# Designing a minibinder against an IS630 family transposase

The target is an IS630 family transposase from Bacteroidota, possibly a single domain of it.

Target sequence: MLQTPLCFETVNLYFQDESRFGLFTRNGKALTALGVKPICAFHQVFKSLYLFGAFSPVNGDSFLLEMPFCNADSFQLYLDEFSKQNPNEFKIIVLDNGAFHKAKALKIPDNIAFIFLPPYSPELNPAENMWARFKRSFTNKLFKTLDEVSDFIGEFTKKLTPQSIQTTCAFEYAVSGINWTK

Starting binder sequence: QKILSFSEFFRKKLKEYWKEFSEVVEEIKKESKRNGSPPYKLVVIVALLLIRKIFEEYKEELRKAQ

In silico complex, binder last:
């Protein structure tokens, strides 16, 4: 019987992506949301926050982190924090070919490796289905502050289950034919 | 002879096989456009097969060093 590598107990696969969340949802309120712009004059400089998320079609594990920016520094922080979740798990993360995902200054944690999707392949990343689900929950909601947006994201995230993540990522049954640990 | 760490080996192999992986995924993408269905399950399966292949290669490297 063959053993897993000594420094890692398990291997997992994640699809990772980032999504922008603004003060106004785009579903069902586009014109009205834009027309409400004058009521938050000071908030015009605080336009959105970014949700970084990784989702496993294998077991439904996830890691989500809110960021003020979507850049290489934010991605570095995301990876550093993600590496601390189940540190004995080797995480293989499927990413798009974004420039900041490939930044030469990135220091990739020891328990993380990347698989890049081919260029121009957003339809191949099931994390898009997760973003669609988050944004549908925002339909017909108007937020005055980014703190309110963040609170709503947090409440929605608490309701996610491993099974719902697997289903939303378009995997109605787990991929079970490959034994990672043998 | 130098044995790479698990992480170094895996990263090296993922980069080495990326062209082959991309070619398979591009073919899956073309077929999904013709069938009109998103190919997420096949992409996951191909990724898992690649990971298994590299893991088996690492185990073989460990055996050679014994």
């Amino acid at each position: 019987m063959l053993q897993t590598p000594l420094c890692f107990e398990t291997v997992n696969l994640y699809f990772q992506d980032e999504s922008r969340f603004g003060l106004f949802t785009r579903n069902g309120k586009a014109l009205t949301a834009l027309g409400v712009k004058p009521i938050c004059a000071f908030h015009q400089v605080f336009k959105s926050l970014y949700l970084f998320g990784a989702f496993s079609p294998v077991n439904g594990d996830s890691f989500l982190l809110e960021m003020p920016f979507c850049n290489a520094d934010s991605f570095q922080l995301y990876l550093d924090e993600f590496s601390k979740q189940n540190p004995n798990e080797f995480k293989i993360i499927v990413l798009d070919n974004g420039a900041f995902h490939k930044a030469k200054a990135l220091k990739i944690p020891d328990n993380i490796a990347f698989i890049f999707l081919p260029p121009y392949s957003p339809e191949l990343n099931p994390a898009e289905n997760m973003w669609a689900r988050f944004k549908r929950s925002f339909t017909n909601k108007l937020f005055k502050t980014l703190d309110e947006v963040s609170d709503f994201i947090g409440e929605f995230t608490k309701k996610l289950t491993p099974q719902s993540i697997q289903t939303t990522c378009a995997f109605e049954y787990a991929v079970s034919g490959i034994n990672w640990t043998k | 002879q130098k044995i790479l760490s698990f992480s170094e080996f895996f990263r090296k192999k993922l980069k080495e096989y990326w062209k082959e992986f991309s070619e398979v995924v591009e073919e899956i993408k073309k077929e999904s456009k013709r069938n009109g269905s998103p190919p997420y399950k096949l992409v996951v399966i191909v990724a898992l097969l690649l990971i298994r292949k590299i893991f088996e290669e690492y185990k073989e490297e460990l055996r050679k060093a014994q």

All structures and binding effects here are computed predictions, not measurements.

## Trial 1: R11E

Assume R11E is introduced into the starting binder, our first baseline. Is binding predicted to drop? Yes, sharply. Arg11, on binder helix 1, hydrogen-bonds to the backbone of target Ile108, Pro109 and Ile112, whereas Glu11 holds no lasting contact. Glutamate cannot donate hydrogen bonds to backbone carbonyls as arginine does, which probably explains the loss.

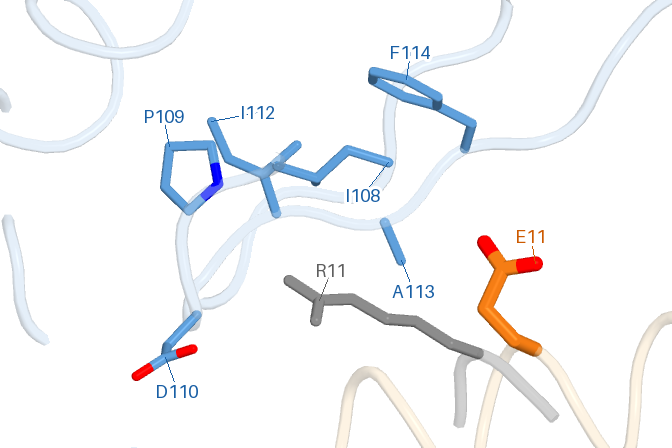
R11E is shown with the old side chain gray, the new one orange, and target residues including Ile108, Pro109 and Ile112 blue. The close-ups each come from a single predicted structure, whose polar contacts are dashed; the discussion ignores those that don't recur across predictions.

## Trial 2: R11E+F55Y+K59E

Is predicted binding lost with R11E+F55Y+K59E? Yes, it declines steeply, and the binder cannot be placed reliably. Binder Phe55 and Lys59, on helix 2, only graze the target in the baseline. Losing Arg11 is costly by itself, so these other two changes cannot be judged.

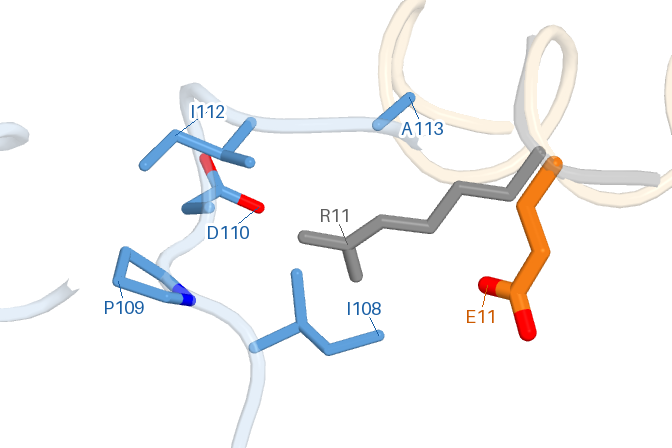
R11E, with the variant laid onto the baseline pose, appears beside target Ile108, Pro109 and Ile112.

## Trial 3: K29H

What's the computed binding verdict on K29H? Unfavorable: weaker binding. Lys29, on binder helix 1, forms a salt bridge with target Glu123 and a hydrogen bond to the Tyr120 backbone. His29 hydrogen-bonds to Glu123 but makes neither original link, suggesting that a long, positive side chain suits this spot better.

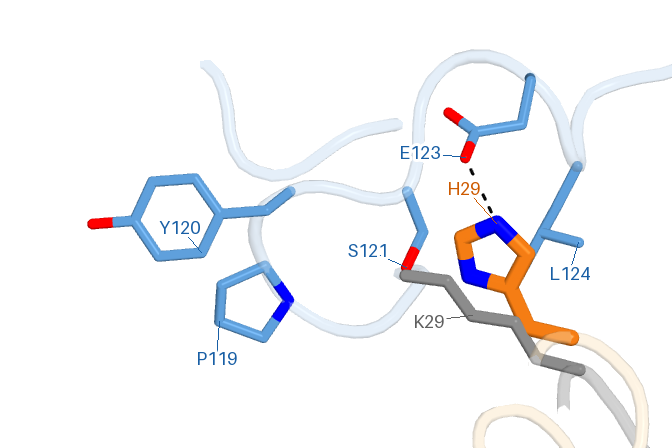
K29H is shown with target Tyr120, Ser121, Glu123 and Leu124.

## Trial 4: W18Y+L49V+I51L

Suppose we make W18Y+L49V+I51L. Is binding expected to fall? Yes, it is. Binder Tyr18 keeps tryptophan's hydrogen bond to the target's Phe116 backbone, and position 49 has no stable contact either way. Binder Leu51 still meets target Ile92 but trades Leu13 for Val11. That altered fit may matter, though no change is isolated.

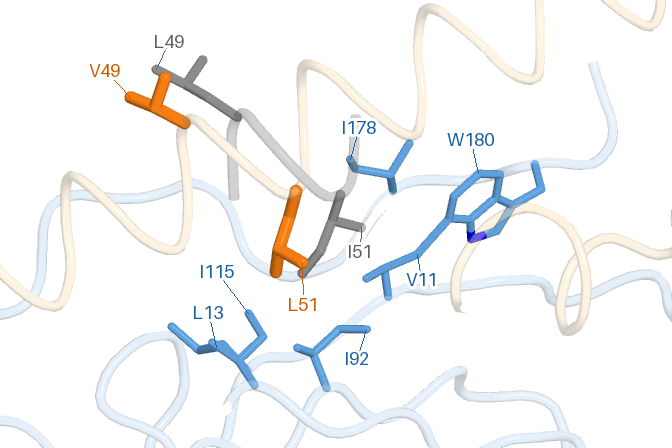
I51L and L49V are shown with target Val11, Leu13 and Ile92.

## Trial 5: F21L

Does F21L cost binding? Yes, predicted binding declines. Phe21, on binder helix 1, rests against target Ile115, which the smaller leucine hardly reaches. Binder Trp18 also loses its hydrogen bond to target Phe116. Being hydrophobic is apparently not enough here without the ring's size and shape.

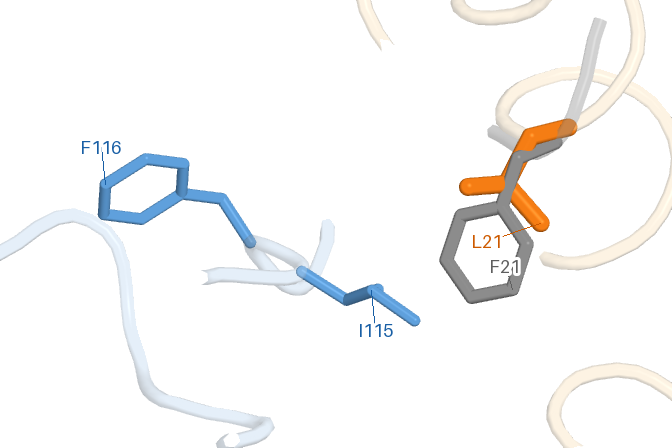
F21L appears next to target Ile115 and Phe116.

## Trial 6: F6I+Y40L+L48V

How does F6I+Y40L+L48V fare? Poorly: modelled binding is far weaker, with no dependable placement. In the baseline, binder Phe6 lies against target Phe8, Val11 and Phe90, and binder Leu48 against target Leu13. Binder Tyr40 bonds to the target's Glu123 backbone and touches Pro126, Asn129 and their neighbors. Shrinking all three plausibly removes too much packing.

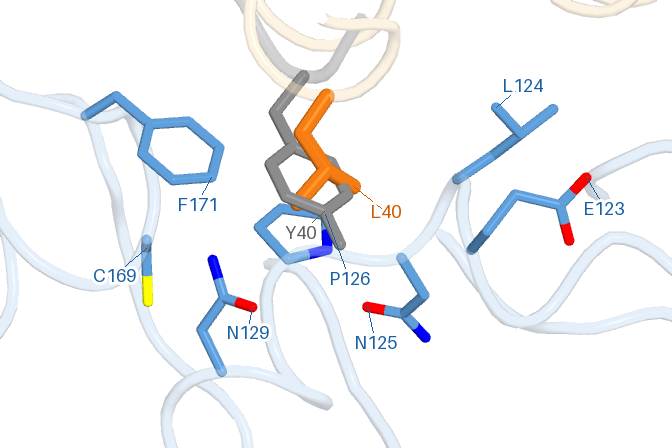
Y40L is shown among target Glu123, Pro126, Asn129 and Phe171.

## Trial 7: V44E+I51V

Assume V44E+I51V is introduced. Is binding predicted to drop? Yes, it weakens. Binder Glu44 keeps valine's contacts with target Phe15, Pro57 and Phe171 and adds Pro126, but brings a charge into nonpolar surroundings. The shorter binder Val51 loses target Leu13. Either change could be responsible.

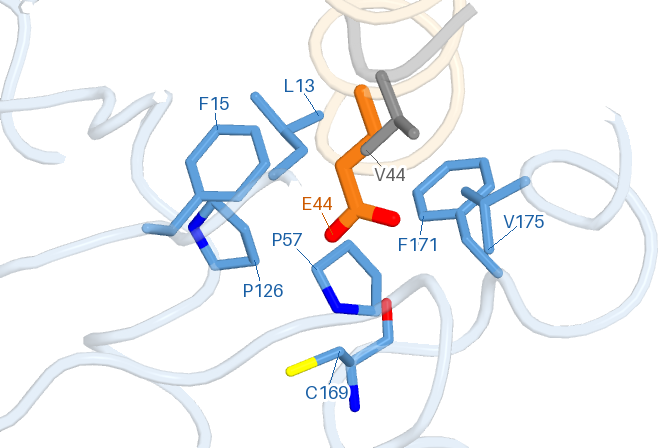
V44E is shown with target Phe15, Pro57, Pro126 and Phe171.

## Trial 8: S7T+L48E+R63Y

Is binding lost with S7T+L48E+R63Y? Yes, a large decline is predicted. Binder Thr7 keeps a bond to the target's Asp110 backbone, while binder Tyr63 gives up arginine's contact with target Leu2. Binder Glu48 sits among target Leu13, Val175, Ile178 and Trp180. It touches more than leucine does, but burying a carboxylate is expensive, making it a plausible, unproven culprit.

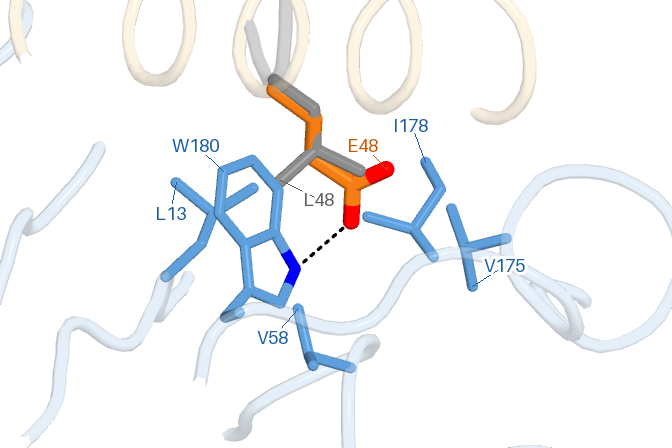
L48E appears among target Leu13, Val175, Ile178 and Trp180.

## Trial 9: K41Y+A47R

What's the verdict on K41Y+A47R? Strongly unfavorable: much weaker predicted binding and an uncertain binding geometry. In the baseline, binder Lys41 touches target Tyr173, and binder Ala47 sits against target Leu13. A long, charged arginine may not fit in alanine's space, though its effect cannot be separated from the tyrosine's.

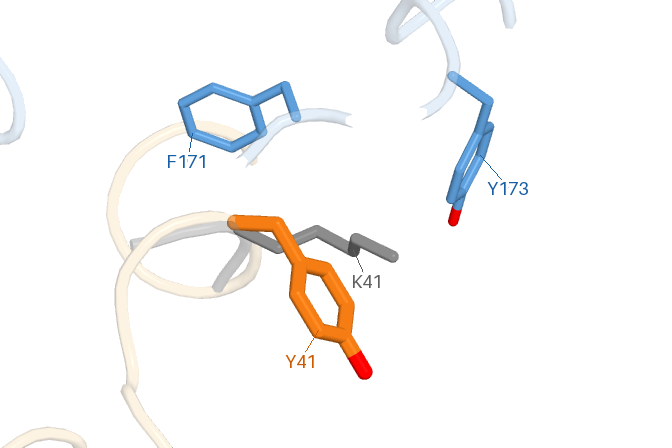
K41Y, with the variant laid onto the baseline pose, appears beside target Phe171 and Tyr173.

## Trial 10: S22I+K29R

Suppose we make S22I+K29R. Is binding predicted to drop? No, it's predicted to rise. On binder helix 1, Ser22 only brushes target Pro118, whereas Ile22 settles against both Leu117 and Pro118. Binder Arg29 keeps the salt bridge with target Glu123 and hydrogen-bonds to Ser121. Added nonpolar contact and arginine's reach may both help, and the pair enters the baseline.

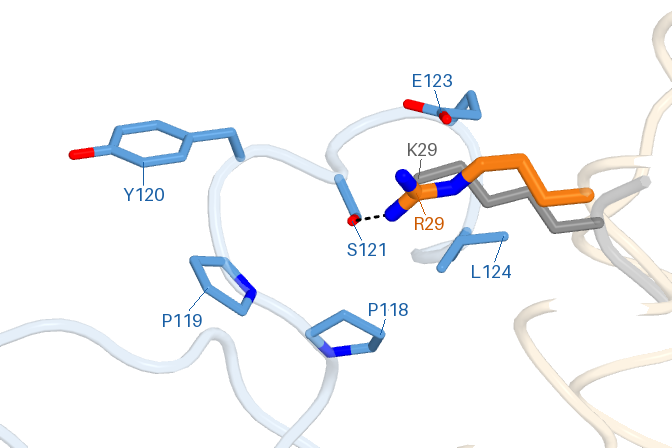
K29R is shown with target Ser121, Glu123 and Leu124.

## Trial 11: W18Q

Is binding lost with W18Q? No, the prediction is a gain, and Gln18 joins the baseline. Like tryptophan, this helix 1 glutamine touches target Phe116 and hydrogen-bonds to its backbone, so a large ring seems unnecessary. Tyrosine also keeps these contacts in trial 4, and they do not explain the improvement.

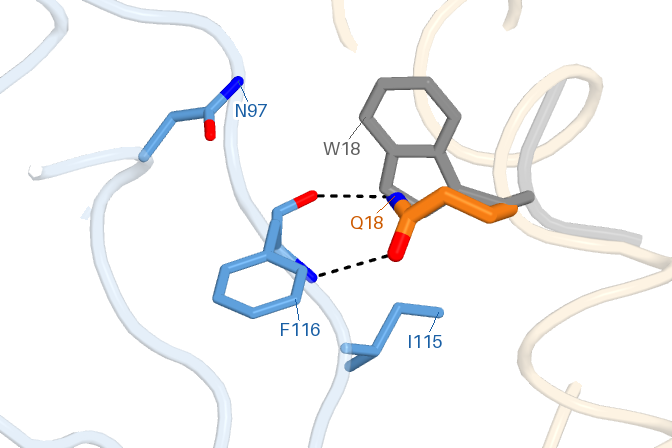
W18Q appears beside target Asn97, Ile115 and Phe116.

## Trial 12: Y40H+V44I

What's the verdict on Y40H+V44I? Indifferent: no real change in computed binding, so the baseline stays. Binder Tyr40 now hydrogen-bonds to target Asn129. Histidine bonds to the target's Glu123 backbone instead and loses Cys169, while binder Ile44 adds contact with target Pro126 and Ala170. The changes may each be neutral, or may cancel.

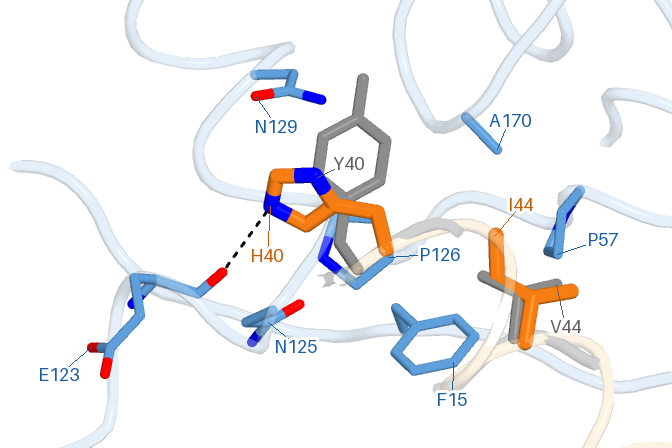
Y40H and V44I are shown with target Phe15, Pro57, Glu123 and Pro126.

## Trial 13: V25A+Y40H+F55L

Assume V25A+Y40H+F55L is introduced. Is binding expected to fall? No, it's expected to rise, and all three changes enter the baseline. Binder Ala25 keeps target Pro118 but releases Leu124, and binder Leu55 only grazes target Val11. Binder His40 bonds to the target's Thr168 backbone, and binder Pro38 gains contact with target Phe171. Smaller side chains may let the helices settle differently, but no single change can take the credit.

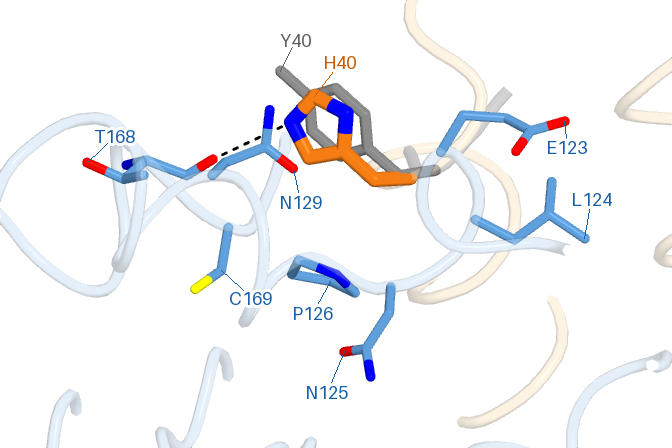
Y40H is shown with target Pro126, Asn129, Thr168 and Cys169.

## Trial 14: F21K+E26D+P39E

Does F21K+E26D+P39E cost binding? Yes, predicted binding falls steeply. Binder Phe21 now nestles against target Val94, Ile115, Phe116 and Leu117, and lysine trades that packing for a positive charge near target Lys102. Binder Asp26 loses target Pro118, and binder Glu39 puts a negative charge near target Glu123. Lost packing and repulsion probably both contribute.

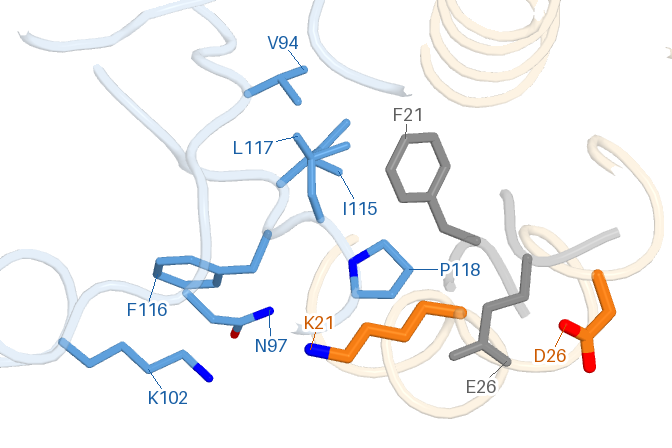
F21K and E26D are shown with target Val94, Lys102, Ile115 and Pro118.

## Trial 15: F21D

What's the verdict on F21D? Very unfavorable: far weaker modelled binding. Binder Asp21 touches only target Pro118, abandoning the hydrophobic patch, and binder Leu14, Gln18 and Ile22 lose contacts too. Together with the leucine and lysine variants, this suggests that position 21 needs a large nonpolar surface.

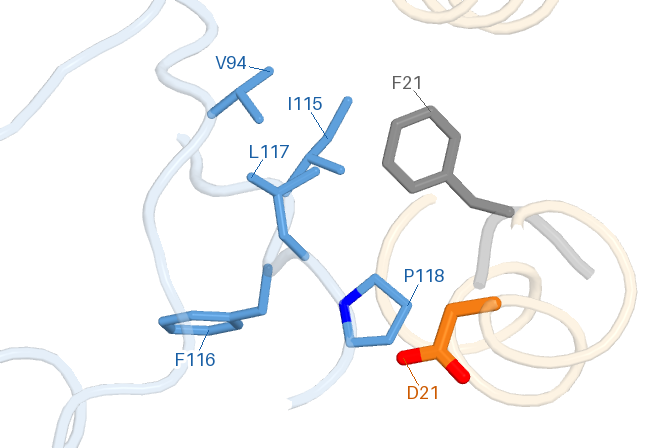
F21D is shown with target Val94, Ile115, Phe116 and Pro118.

## Trial 16: S7D

Suppose we make S7D. Is binding predicted to drop? No, it stays about level, and the baseline keeps Ser7. That helix 1 serine hydrogen-bonds to target Asp110, whereas aspartate places a like charge nearby and touches target Phe90. Binder Arg11 moves a hydrogen bond from the target's Ile108 backbone to that of Asp110, a rearrangement that may soften the cost.

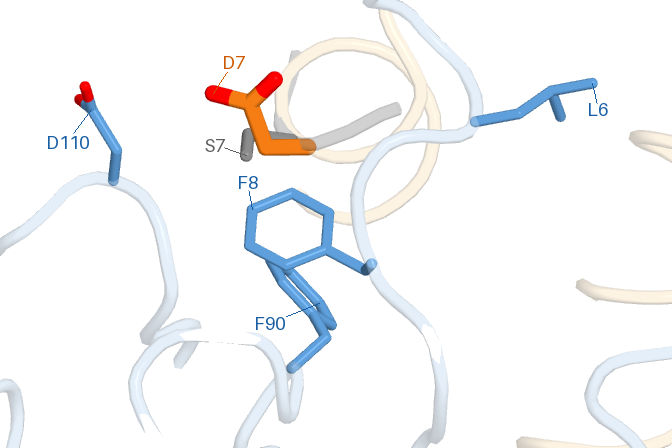
S7D appears near target Phe90 and Asp110.

## The resulting design and what the target wants

The best design carries W18Q+S22I+V25A+K29R+Y40H+F55L. It is predicted to bind far better than the start, with a confidently modelled interface.

Final binder sequence: QKILSFSEFFRKKLKEYQKEFIEVAEEIRKESKRNGSPPHKLVVIVALLLIRKILEEYKEELRKAQ

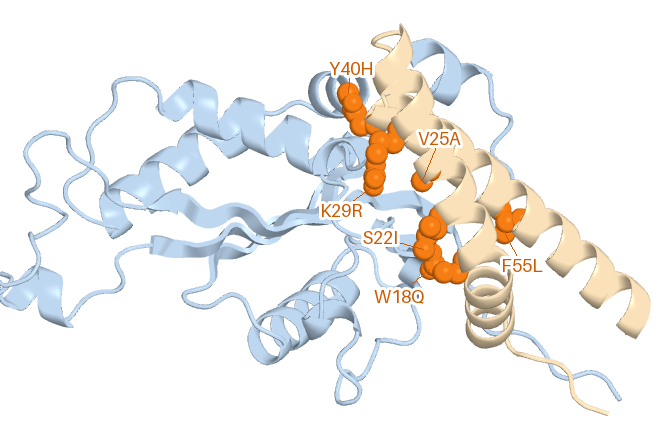
The whole final complex shows the target in pale blue and the binder in pale orange, with side chains that differ from the start as orange spheres.

On binder helix 1, the predictions most clearly favor arginine at 11, donating hydrogen bonds to the target backbone around Pro109, and phenylalanine at 21, covering the target patch around Ile115. Position 29 does best with a long, positive side chain facing target Glu123. Glutamine suits position 18, beside the target's Phe116 backbone. Isoleucine at 22 and alanine at 25, both against target Pro118, are favored, though only tested alongside other changes.

On binder helix 2, the predictions favor nonpolar side chains at 44, 47, 48 and 51, probably a small one at 47, over the target surface formed by Leu13, Phe15, Pro57 and Ile92. Position 40 accepts a hydrogen-bonding ring, histidine or tyrosine, near target Pro126. These preferences come from combined changes and are less certain.

The predictions argue against reversing the charge of binder Arg11, shrinking or charging binder Phe21, and putting charges on the nonpolar face of helix 2. Like charges near target Lys102 and Glu123 also look risky, although one near target Asp110 is tolerated.